Target, FAD assembly factor SdhE from Gammaproteobacteria: MDHNRLRWAARRGMLELDLLLTTFVERGYPQARPEDQARFERLLTCEDQDLFGWLMGRSEAPDAELRAIVAVVLDVCRAAP
Starting design, a nanobody numbered sequentially along the chain: QVQLQESGGGLVQAGGSLRLSCATSTHIDSLMLVAWFRQAPGKEREFVAVLFTFPDSTDYANSVKNRFTISRDNAKNTVYLQMNSLKPEDTAVYYCAAAERGGSYRRPEYYANWGQGTQVTVSS

Predicted complex (target, then binder):
């Protein structure tokens, strides 16, 4: 995995999304199980309005794998100082 | 600013195939997204397909899924749209577009860089 490309893919140009996604890239992704790494990479292919709604708790992702990784991202971001 | 040039359009009978090319002025990997849109007369541009350069992934409009395939050749700085089982309703000007970050990739207004388009006409 090219971590620099992962970091680049996480930057969307929206402050709140960038904070959450970049925090997971740096603090969560390296320690994540391969299944969650793949789920996160899939999450990065979703559109920003969907990501925003899911990560801000305004809507729920439509499938269980996306819901799982959204929960993991949020858990990592809550634990970060 | 990346420059994009489409080619490969033409006239084809229903059921036929065409391959469109989108030549980019930079390495494909310097772009996050390369997408195809199309515009029929009197209609708005509509999403056709997108290629993510990372993670290496693709998505398609429902109307073309399983008939069209987006791919790339990094050595030639070119993205392709293979169009099979063409129908008269596929008749449109096809445009490629590129973005340097992820976003609302199905919306044409999120792309700042566009080619000039190539005409595809599918006769019945």
């Amino acid at each position: 995995m090219d971590h620099n490309r992962l970091r680049w893919a996480a930057r969307r140009g929206m402050l709140e999304l960038d904070l959450l996604l970049t925090t997971f890239v740096e603090r969560g992704y390296p320690q994540a199980r391969p299944e969650d790494q793949a789920r996160f990479e899939r999450l990065l292919t979703c559109e920003d309005q969907d990501l925003f709604g899911w990560l801000m708790g305004r809507s729920e992702a439509p499938d269980a794998e996306l819901r799982a990784i959204v929960a993991v991202v949020l858990d990592v971001c809550r634990a970060a100082p | 600013q990346v420059q994009l040039q489409e080619s490969g359009g033409g006239l084809v009978q229903a059921g036929g195939s065409l391959r469109l090319s989108c030549a980019t002025s930079t390495h494909i990997d310097s772009l996050m997204l390369v997408a195809w849109f199309r515009q029929a007369p009197g209609k708005e541009r509509e999403f056709v397909a997108v290629l993510f350069t990372f993670p290496d992934s693709t998505d398609y409009a429902n109307s073309v899924k399983n008939r069209f395939t987006i791919s790339r050749d990094n050595a030639k700085n070119t993205v392709y749209l293979q169009m099979n089982s063409l129908k008269p309703e596929d008749t449109a000007v096809y445009y490629c577009a590129a973005a340097e970050r992820g976003g609302s990739y199905r919306r044409p207004e999120y792309y700042a860089n566009w080619g000039q388009g190539t005409q595809v006409t599918v006769s019945s």
Everything said here about structure and binding is inferred by computation; none of it was observed in an experiment.

## Candidate 1: F52L + S104N

The parent here was the starting design. F52, in CDR2, packed its aromatic ring on the target's T45. S104, in CDR3, hydrogen-bonded to the target's Q49. The edits put a smaller, non-aromatic side chain at 52 and a larger amide at 104.

The candidate is expected to be a much weaker binder, so the parent stayed. The model found no reliable placement for it, leaving no new contacts to read. Leucine offers T45 less surface than phenylalanine, which may have contributed, but the two edits can't be separated.

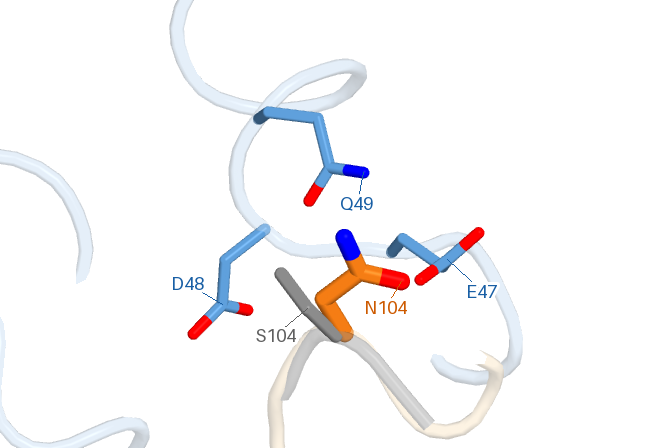
S104N near target residues E47, D48 and Q49, laid onto the earlier design's pose, with the old side chain gray, the new one orange and the target blue. Throughout, dashed lines are the polar contacts of just the one model drawn; a bond that most other predictions lack is treated as absent in the text.

## Candidate 2: L31R + T53E

L31, in CDR1, only grazed the target's W8. T53, in CDR2, hydrogen-bonded to the target's R5. The edits brought in a positive charge at 31 and a negative one at 53, the latter facing an arginine.

On paper, glutamate opposite R5 looks attractive. Even so, this candidate is expected to be a far weaker binder, and the parent was kept. No dependable pose emerged. Opposite charges were evidently not enough to rescue the pair, and the contacts don't show which edit did the harm.

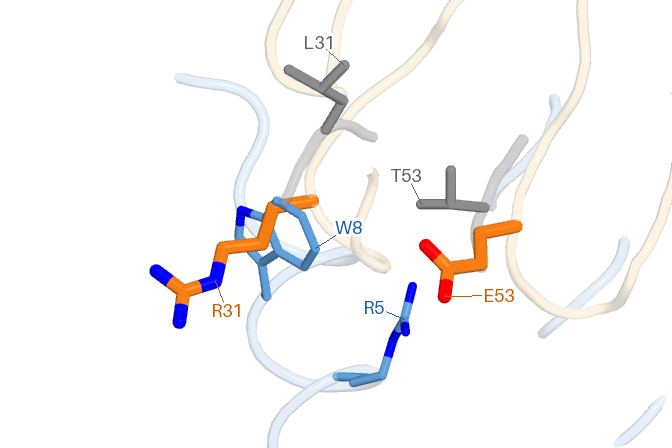
L31R and T53E near target residues R5 and W8, laid onto the earlier design's pose.

## Candidate 3: M32V + G103D

M32, in CDR1, packed on W8 and A9 of the target. G103, in CDR3, had no side chain and lay lightly against the target's R12, C46, E47 and D48. Valine shortened the first residue; aspartate added bulk and negative charge at the second.

The prediction was a much weaker binder, again without a trustworthy pose, and the parent carried on. One plausible reason is that aspartate placed a negative charge near the target's own acids, E47 and D48. The shorter side chain at 32 could also have mattered.

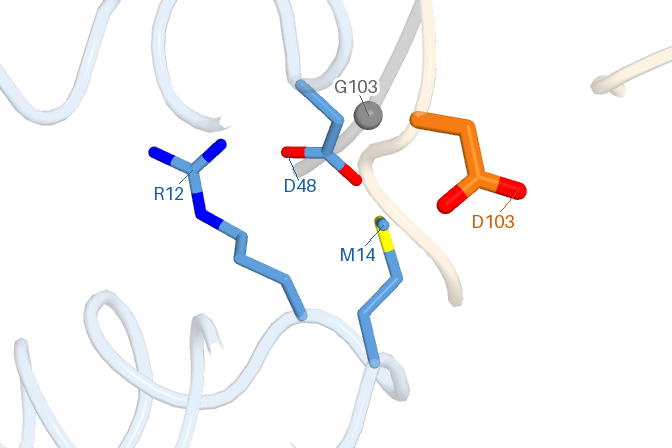
G103D near target residues R12, M14 and D48, laid onto the earlier design's pose.

## Candidate 4: M32Q + F54I

M32 was edited again, this time to a polar amide. Its partner was F54 in CDR2, whose ring packed on the target's M1, R5, L6 and A9. Isoleucine kept that position greasy but removed the ring.

This candidate too is expected to be a much weaker binder, and the parent was unchanged. The model couldn't settle on how it would sit. Both edits altered residues that packed on the target, so a loss of well-matched nonpolar contact is a reasonable inference, though not one that can be assigned to either edit.

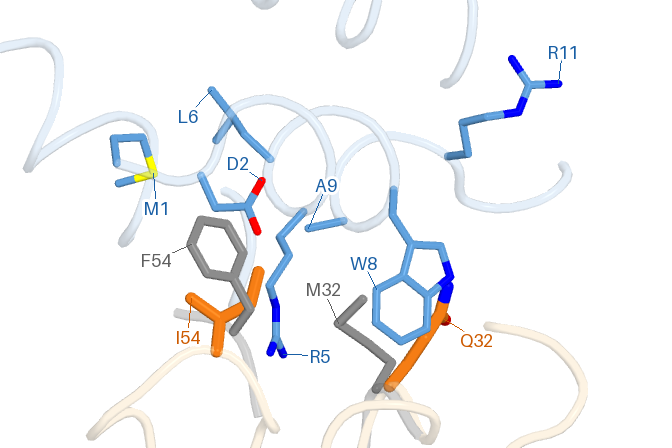
M32Q and F54I near target residues M1, D2, R5, L6, W8, A9 and R11, laid onto the earlier design's pose.

## Candidate 5: E100W + G103N

E100, in CDR3, hydrogen-bonded to the target's W8 through its backbone, so its side chain was not the part making that contact. G103 still sat lightly against R12, C46, E47 and D48. The edits introduced a large aromatic at 100 and a modest polar side chain at 103.

The result was a predicted binder far weaker than the parent, which therefore remained in place. With no confident placement, the contacts can't explain the drop. Added bulk at either position is a possible cause.

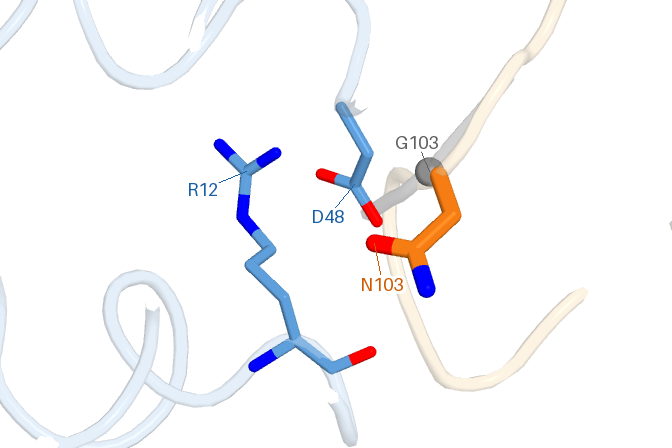
G103N near target residues R12 and D48, laid onto the earlier design's pose.

## Candidate 6: T53W + S57T

T53 again held the hydrogen bond to the target's R5, while S57, also in CDR2, brushed T45. Tryptophan replaced a small polar residue with a very large one; threonine added just one methyl group to serine.

The candidate is expected to be a much weaker binder, and the parent stood. No credible pose was found. Tryptophan is the more drastic change and may have been too big for the space beside R5, but S57T was never tested alone.

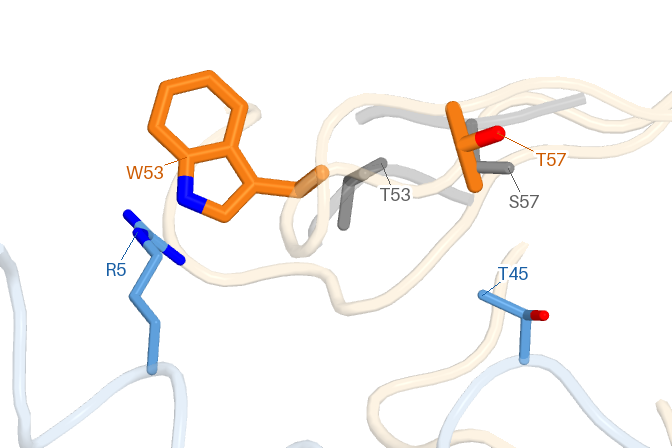
T53W and S57T near target residues R5 and T45.

## Candidate 7: F52R + E100R

F52 packed on the target's T45, and E100 made its backbone hydrogen bond to W8. Both became arginine, replacing a ring at one position and reversing a charge at the other.

This candidate is expected to be a stronger binder than the parent, and it became the new parent. R52 still packed on T45, although it came near the target's R12, a like charge. R100 kept the backbone bond to W8. P55 gained packing on L44, while T53 lost its bond to R5. These mixed changes don't fully explain the gain, which belongs to the pair.

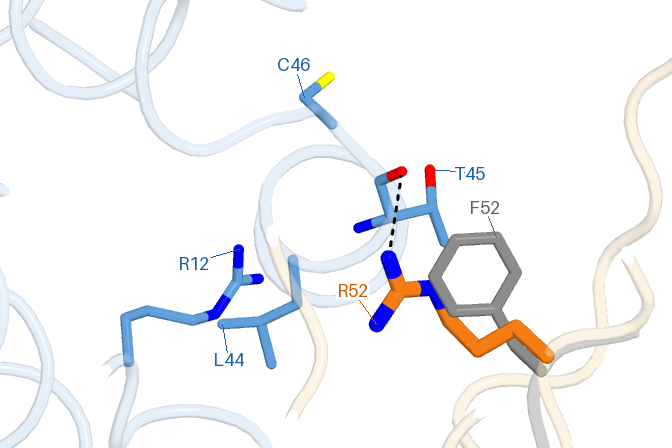
F52R near target residues R12, L44, T45 and C46.

## Candidate 8: M32W + R52L

M32 still packed on W8 and A9. The new R52 packed on T45 with R12 close by. Here the methionine became a bulky aromatic, and the arginine became leucine, removing its charge and reach.

The outcome was a much weaker predicted binder with no reliable pose, so the parent held. Leucine removed the awkward charge near R12, yet that brought no visible benefit. Tryptophan may simply have been too large for the spot methionine filled.

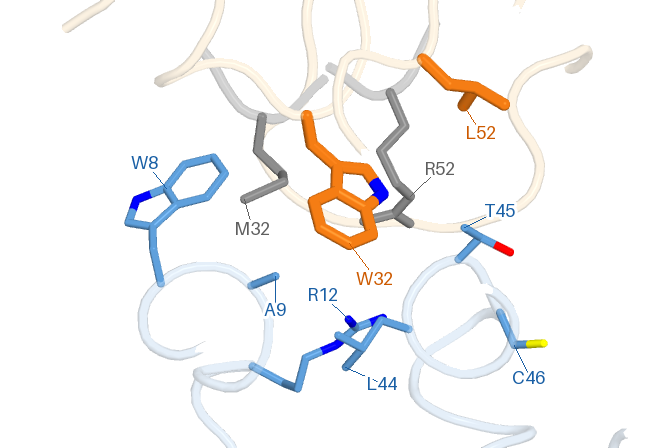
M32W and R52L near target residues W8, A9, R12, L44, T45 and C46.

## Candidate 9: P55L + R106K

P55, in CDR2, packed on the target's E41, L44 and T45. R106, in CDR3, packed on E47 and hydrogen-bonded to it through its backbone. Leucine is more flexible than proline; lysine keeps arginine's positive charge.

This candidate is expected to be a weaker binder, and the parent was retained. L55 now packed on M1 and E41, giving up L44 and T45. K106 still packed on E47 but lost the backbone bond. T53 regained its bond to R5, and F54 shifted from R5 toward E41 and L44. The likely reason is that these gains didn't make up for the contacts lost.

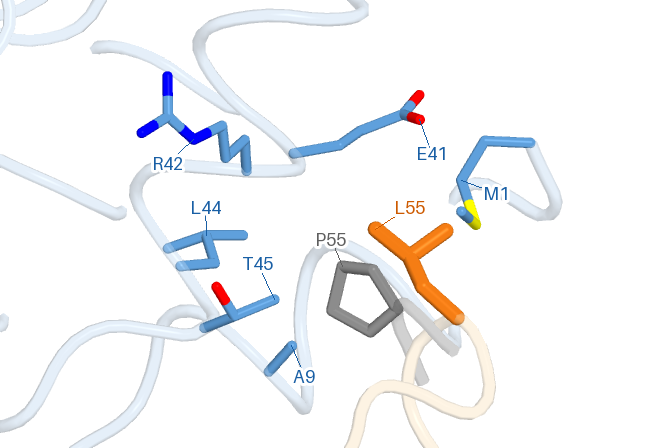
P55L near target residues M1, A9, E41, R42, L44 and T45.

## Candidate 10: R101Y + G103Y

In this parent, R101 of CDR3 made only light contact with the target's R11, R12 and G13, and G103 remained close to R12, C46, E47 and D48. Both became tyrosine, adding two large rings to one short stretch of loop.

The prediction was a far weaker binder, without a dependable pose, and the parent was not replaced. Crowding is the simplest inference, particularly at 103, where there had been no side chain at all.

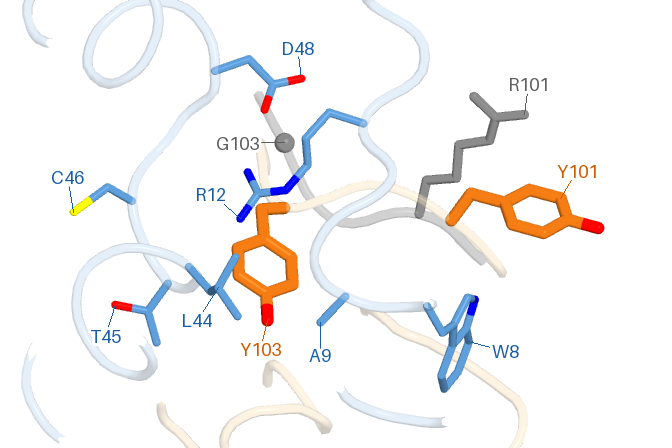
R101Y and G103Y near target residues W8, A9, R12, L44, T45, C46 and D48, laid onto the earlier design's pose.

## Candidate 11: L31N + R106H

L31 lightly touched W8, and R106 both packed on E47 and bonded to it through the backbone. Asparagine made position 31 polar. Histidine at 106 was shorter than arginine and less reliably charged.

It is expected to be a much weaker binder, so the parent continued. No clear pose was available. Weaker charge pairing with the target's E47 could be part of the reason, with L31N as a possible contributor.

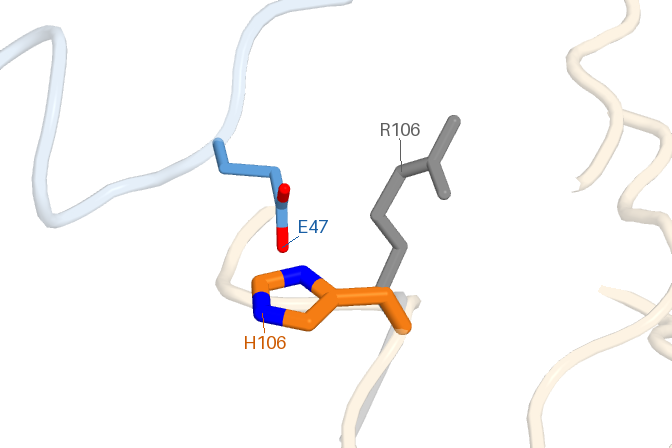
R106H near target residue E47, laid onto the earlier design's pose.

## Candidate 12: L31F + M32L

These neighbors in CDR1 both faced the target's W8, with M32 also packing on A9. The edits kept both positions nonpolar, enlarging one and changing the shape of the other.

The candidate is expected to be a weaker binder, though not drastically so, and the parent stayed. F31 still only skimmed W8, and L32 still packed on W8 and A9. Elsewhere, R106 swapped its backbone bond to E47 for a salt bridge with the same residue. The contacts themselves give no clear reason for the decline.

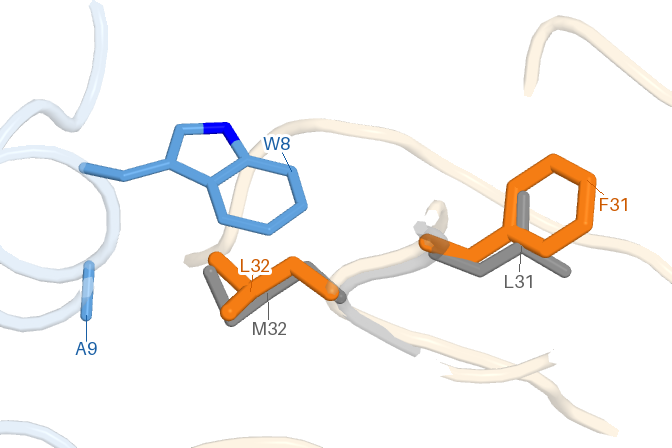
L31F and M32L near target residues W8 and A9.

## Candidate 13: P55H + G103A

P55 packed on E41, L44 and T45, and G103 rested lightly near R12, C46, E47 and D48. Histidine brought a polar ring to 55. Alanine added a single methyl group at 103, the smallest side chain available there.

A much weaker binder is expected, and the parent survived. The model gave no confident pose. Losing proline's compact, rigid shape may have hurt, but even G103A can't be cleared of blame.

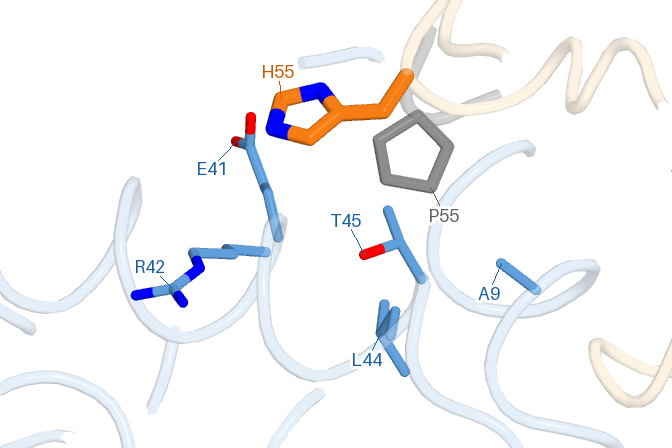
P55H near target residues A9, E41, R42, L44 and T45.

## Candidate 14: P55A + R101G

P55 was edited once more, now trimmed to alanine, which offers less surface to E41, L44 and T45. R101, lightly touching R11, R12 and G13, lost its whole side chain to glycine.

This candidate is expected to be a far weaker binder, and the parent was kept. It had no trustworthy placement. Reduced packing at 55 and a more flexible loop at 101 are both plausible causes.

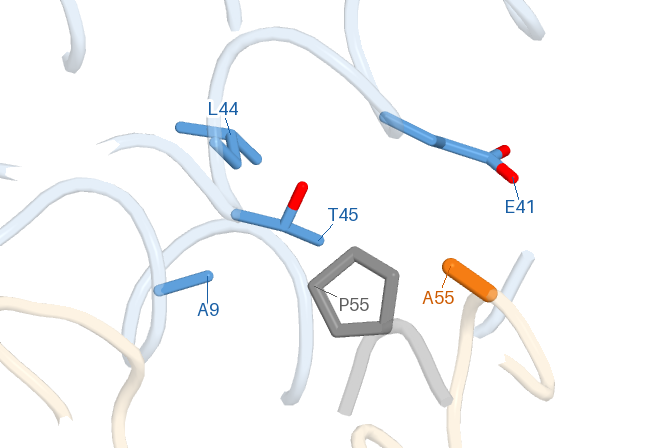
P55A near target residues A9, E41, L44 and T45.

## Candidate 15: G102N + Y105F

G102, in CDR3, just touched the target's R12 and D48. Y105 packed on E47 and bonded to it through its backbone. Asparagine gave 102 a side chain able to hydrogen-bond; phenylalanine removed only tyrosine's hydroxyl.

The candidate is expected to be a stronger binder, and it became the new parent. N102's side chain hydrogen-bonded to the backbone of A9 and L44 and packed on A9 and R12. F105 kept both of the tyrosine's contacts. T53 regained its bond to R5, and R106 formed a salt bridge with E47. N102's new contacts are the likeliest reason, though the edits were not separated.

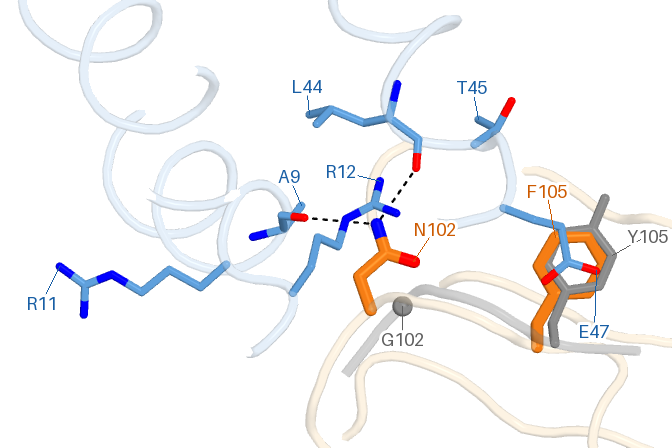
G102N and Y105F near target residues A9, R11, R12, L44, T45 and E47.

## Candidate 16: F54Y + G103I

F54 packed on R5 and L6 in this parent, and G103 kept its light contacts with R12, C46, E47 and D48. Tyrosine added a hydroxyl to the ring at 54, while isoleucine put a branched, greasy side chain at 103.

It is expected to be a much weaker binder, so the parent remained. Y54 still packed on R5 and L6, but I103 found no lasting contact. Backbone bonds from D29 to R5 and from F105 to E47 disappeared, as did R101's packing on R12. Bulk at 103 may have disturbed the loop, though F54Y can't be ruled out.

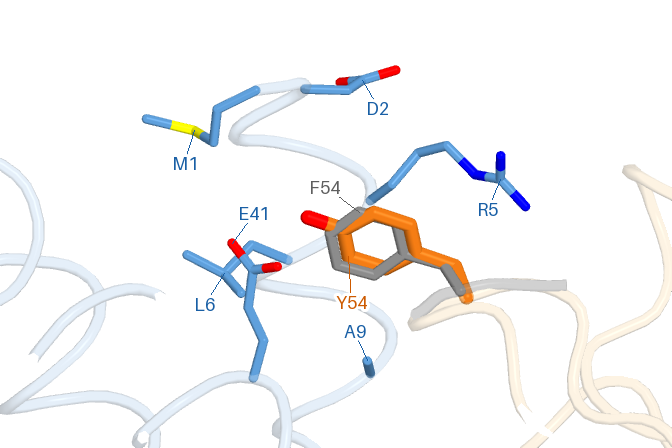
F54Y near target residues M1, D2, R5, L6, A9 and E41.

## Candidate 17: S104R + F105H

S104 lay lightly against the target's E47, D48 and Q49, and F105 packed on E47 with its backbone bond intact. Arginine brought length and positive charge toward an acidic patch; histidine exchanged one ring for a more polar one.

Predicted binding was about the same, so the parent was not replaced. R104 hydrogen-bonded to Q49 and packed on it, and H105 preserved both contacts with E47. Against that, N102 lost its packing on A9 and its bond to L44's backbone, and R106 lost its salt bridge. Gains and losses probably offset each other.

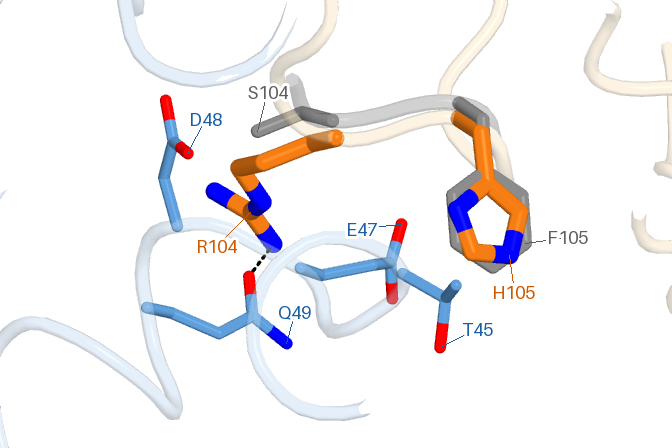
S104R and F105H near target residues T45, E47, D48 and Q49.

## Candidate 18: S30D + Y110S

S30, in CDR1, lightly touched the target's W8. Y110, in CDR3, had no steady contact with the target. Aspartate added a negative charge at 30, and serine replaced a large ring at 110.

This candidate is expected to be a stronger binder, and it replaced the parent. Neither position's contacts changed: D30 still just touched W8, and S110 touched nothing steadily. A negative charge may suit a target surface containing R5, R11 and R12, but the contacts don't establish that.

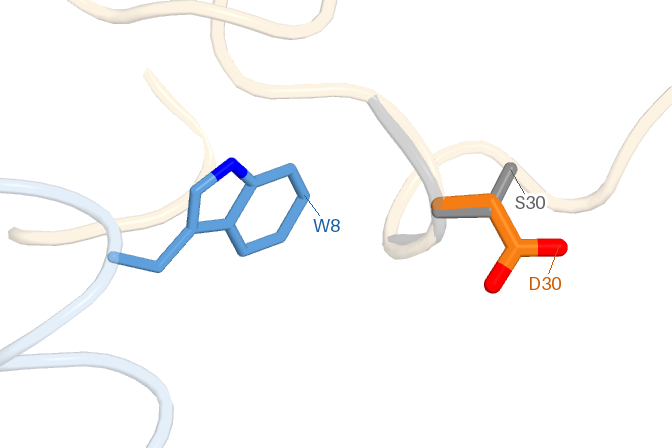
S30D near target residue W8.

This last candidate was the best overall, and is expected to be a far stronger binder than the starting design. It carries S30D, F52R, E100R, G102N, Y105F and Y110S.

Final design: QVQLQESGGGLVQAGGSLRLSCATSTHIDDLMLVAWFRQAPGKEREFVAVLRTFPDSTDYANSVKNRFTISRDNAKNTVYLQMNSLKPEDTAVYYCAAARRNGSFRRPESYANWGQGTQVTVSS

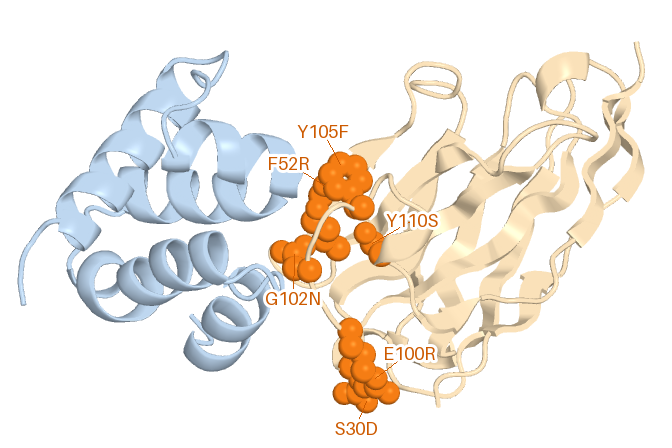
The whole final complex, with the target pale blue, the binder pale orange and the side chains that differ from the start shown as orange spheres.

## What this target wants from a binder

The predictions favor a nonpolar core. Methionine at 32 packs on W8 and A9, and phenylalanine at 54 covers M1, R5, L6 and A9. No replacement tried at either position helped, although each was tested alongside another edit. Proline at 55, against E41 and T45, also looks worth keeping, since leucine, histidine and alanine all came in weaker combinations.

Around that core, small polar and charged groups do the work. Threonine at 53 suits R5 better than the glutamate or tryptophan candidates suggested. Arginine at 52 packs on T45 and bonds to its backbone, while both candidates with leucine there fared badly. Asparagine at 102 reaches the backbone of A9 and L44. Arginine at 106 pairs with the acidic E47, and neither lysine nor histidine appeared in a better design. Position 105 seems more tolerant, keeping its contacts with E47 as tyrosine, phenylalanine or histidine.

The clearest caution concerns glycine 103. Aspartate, asparagine, tyrosine, alanine and isoleucine all appeared in much weaker predicted binders. Each had a companion edit, so the case isn't proven, but the predictions favor leaving that position bare.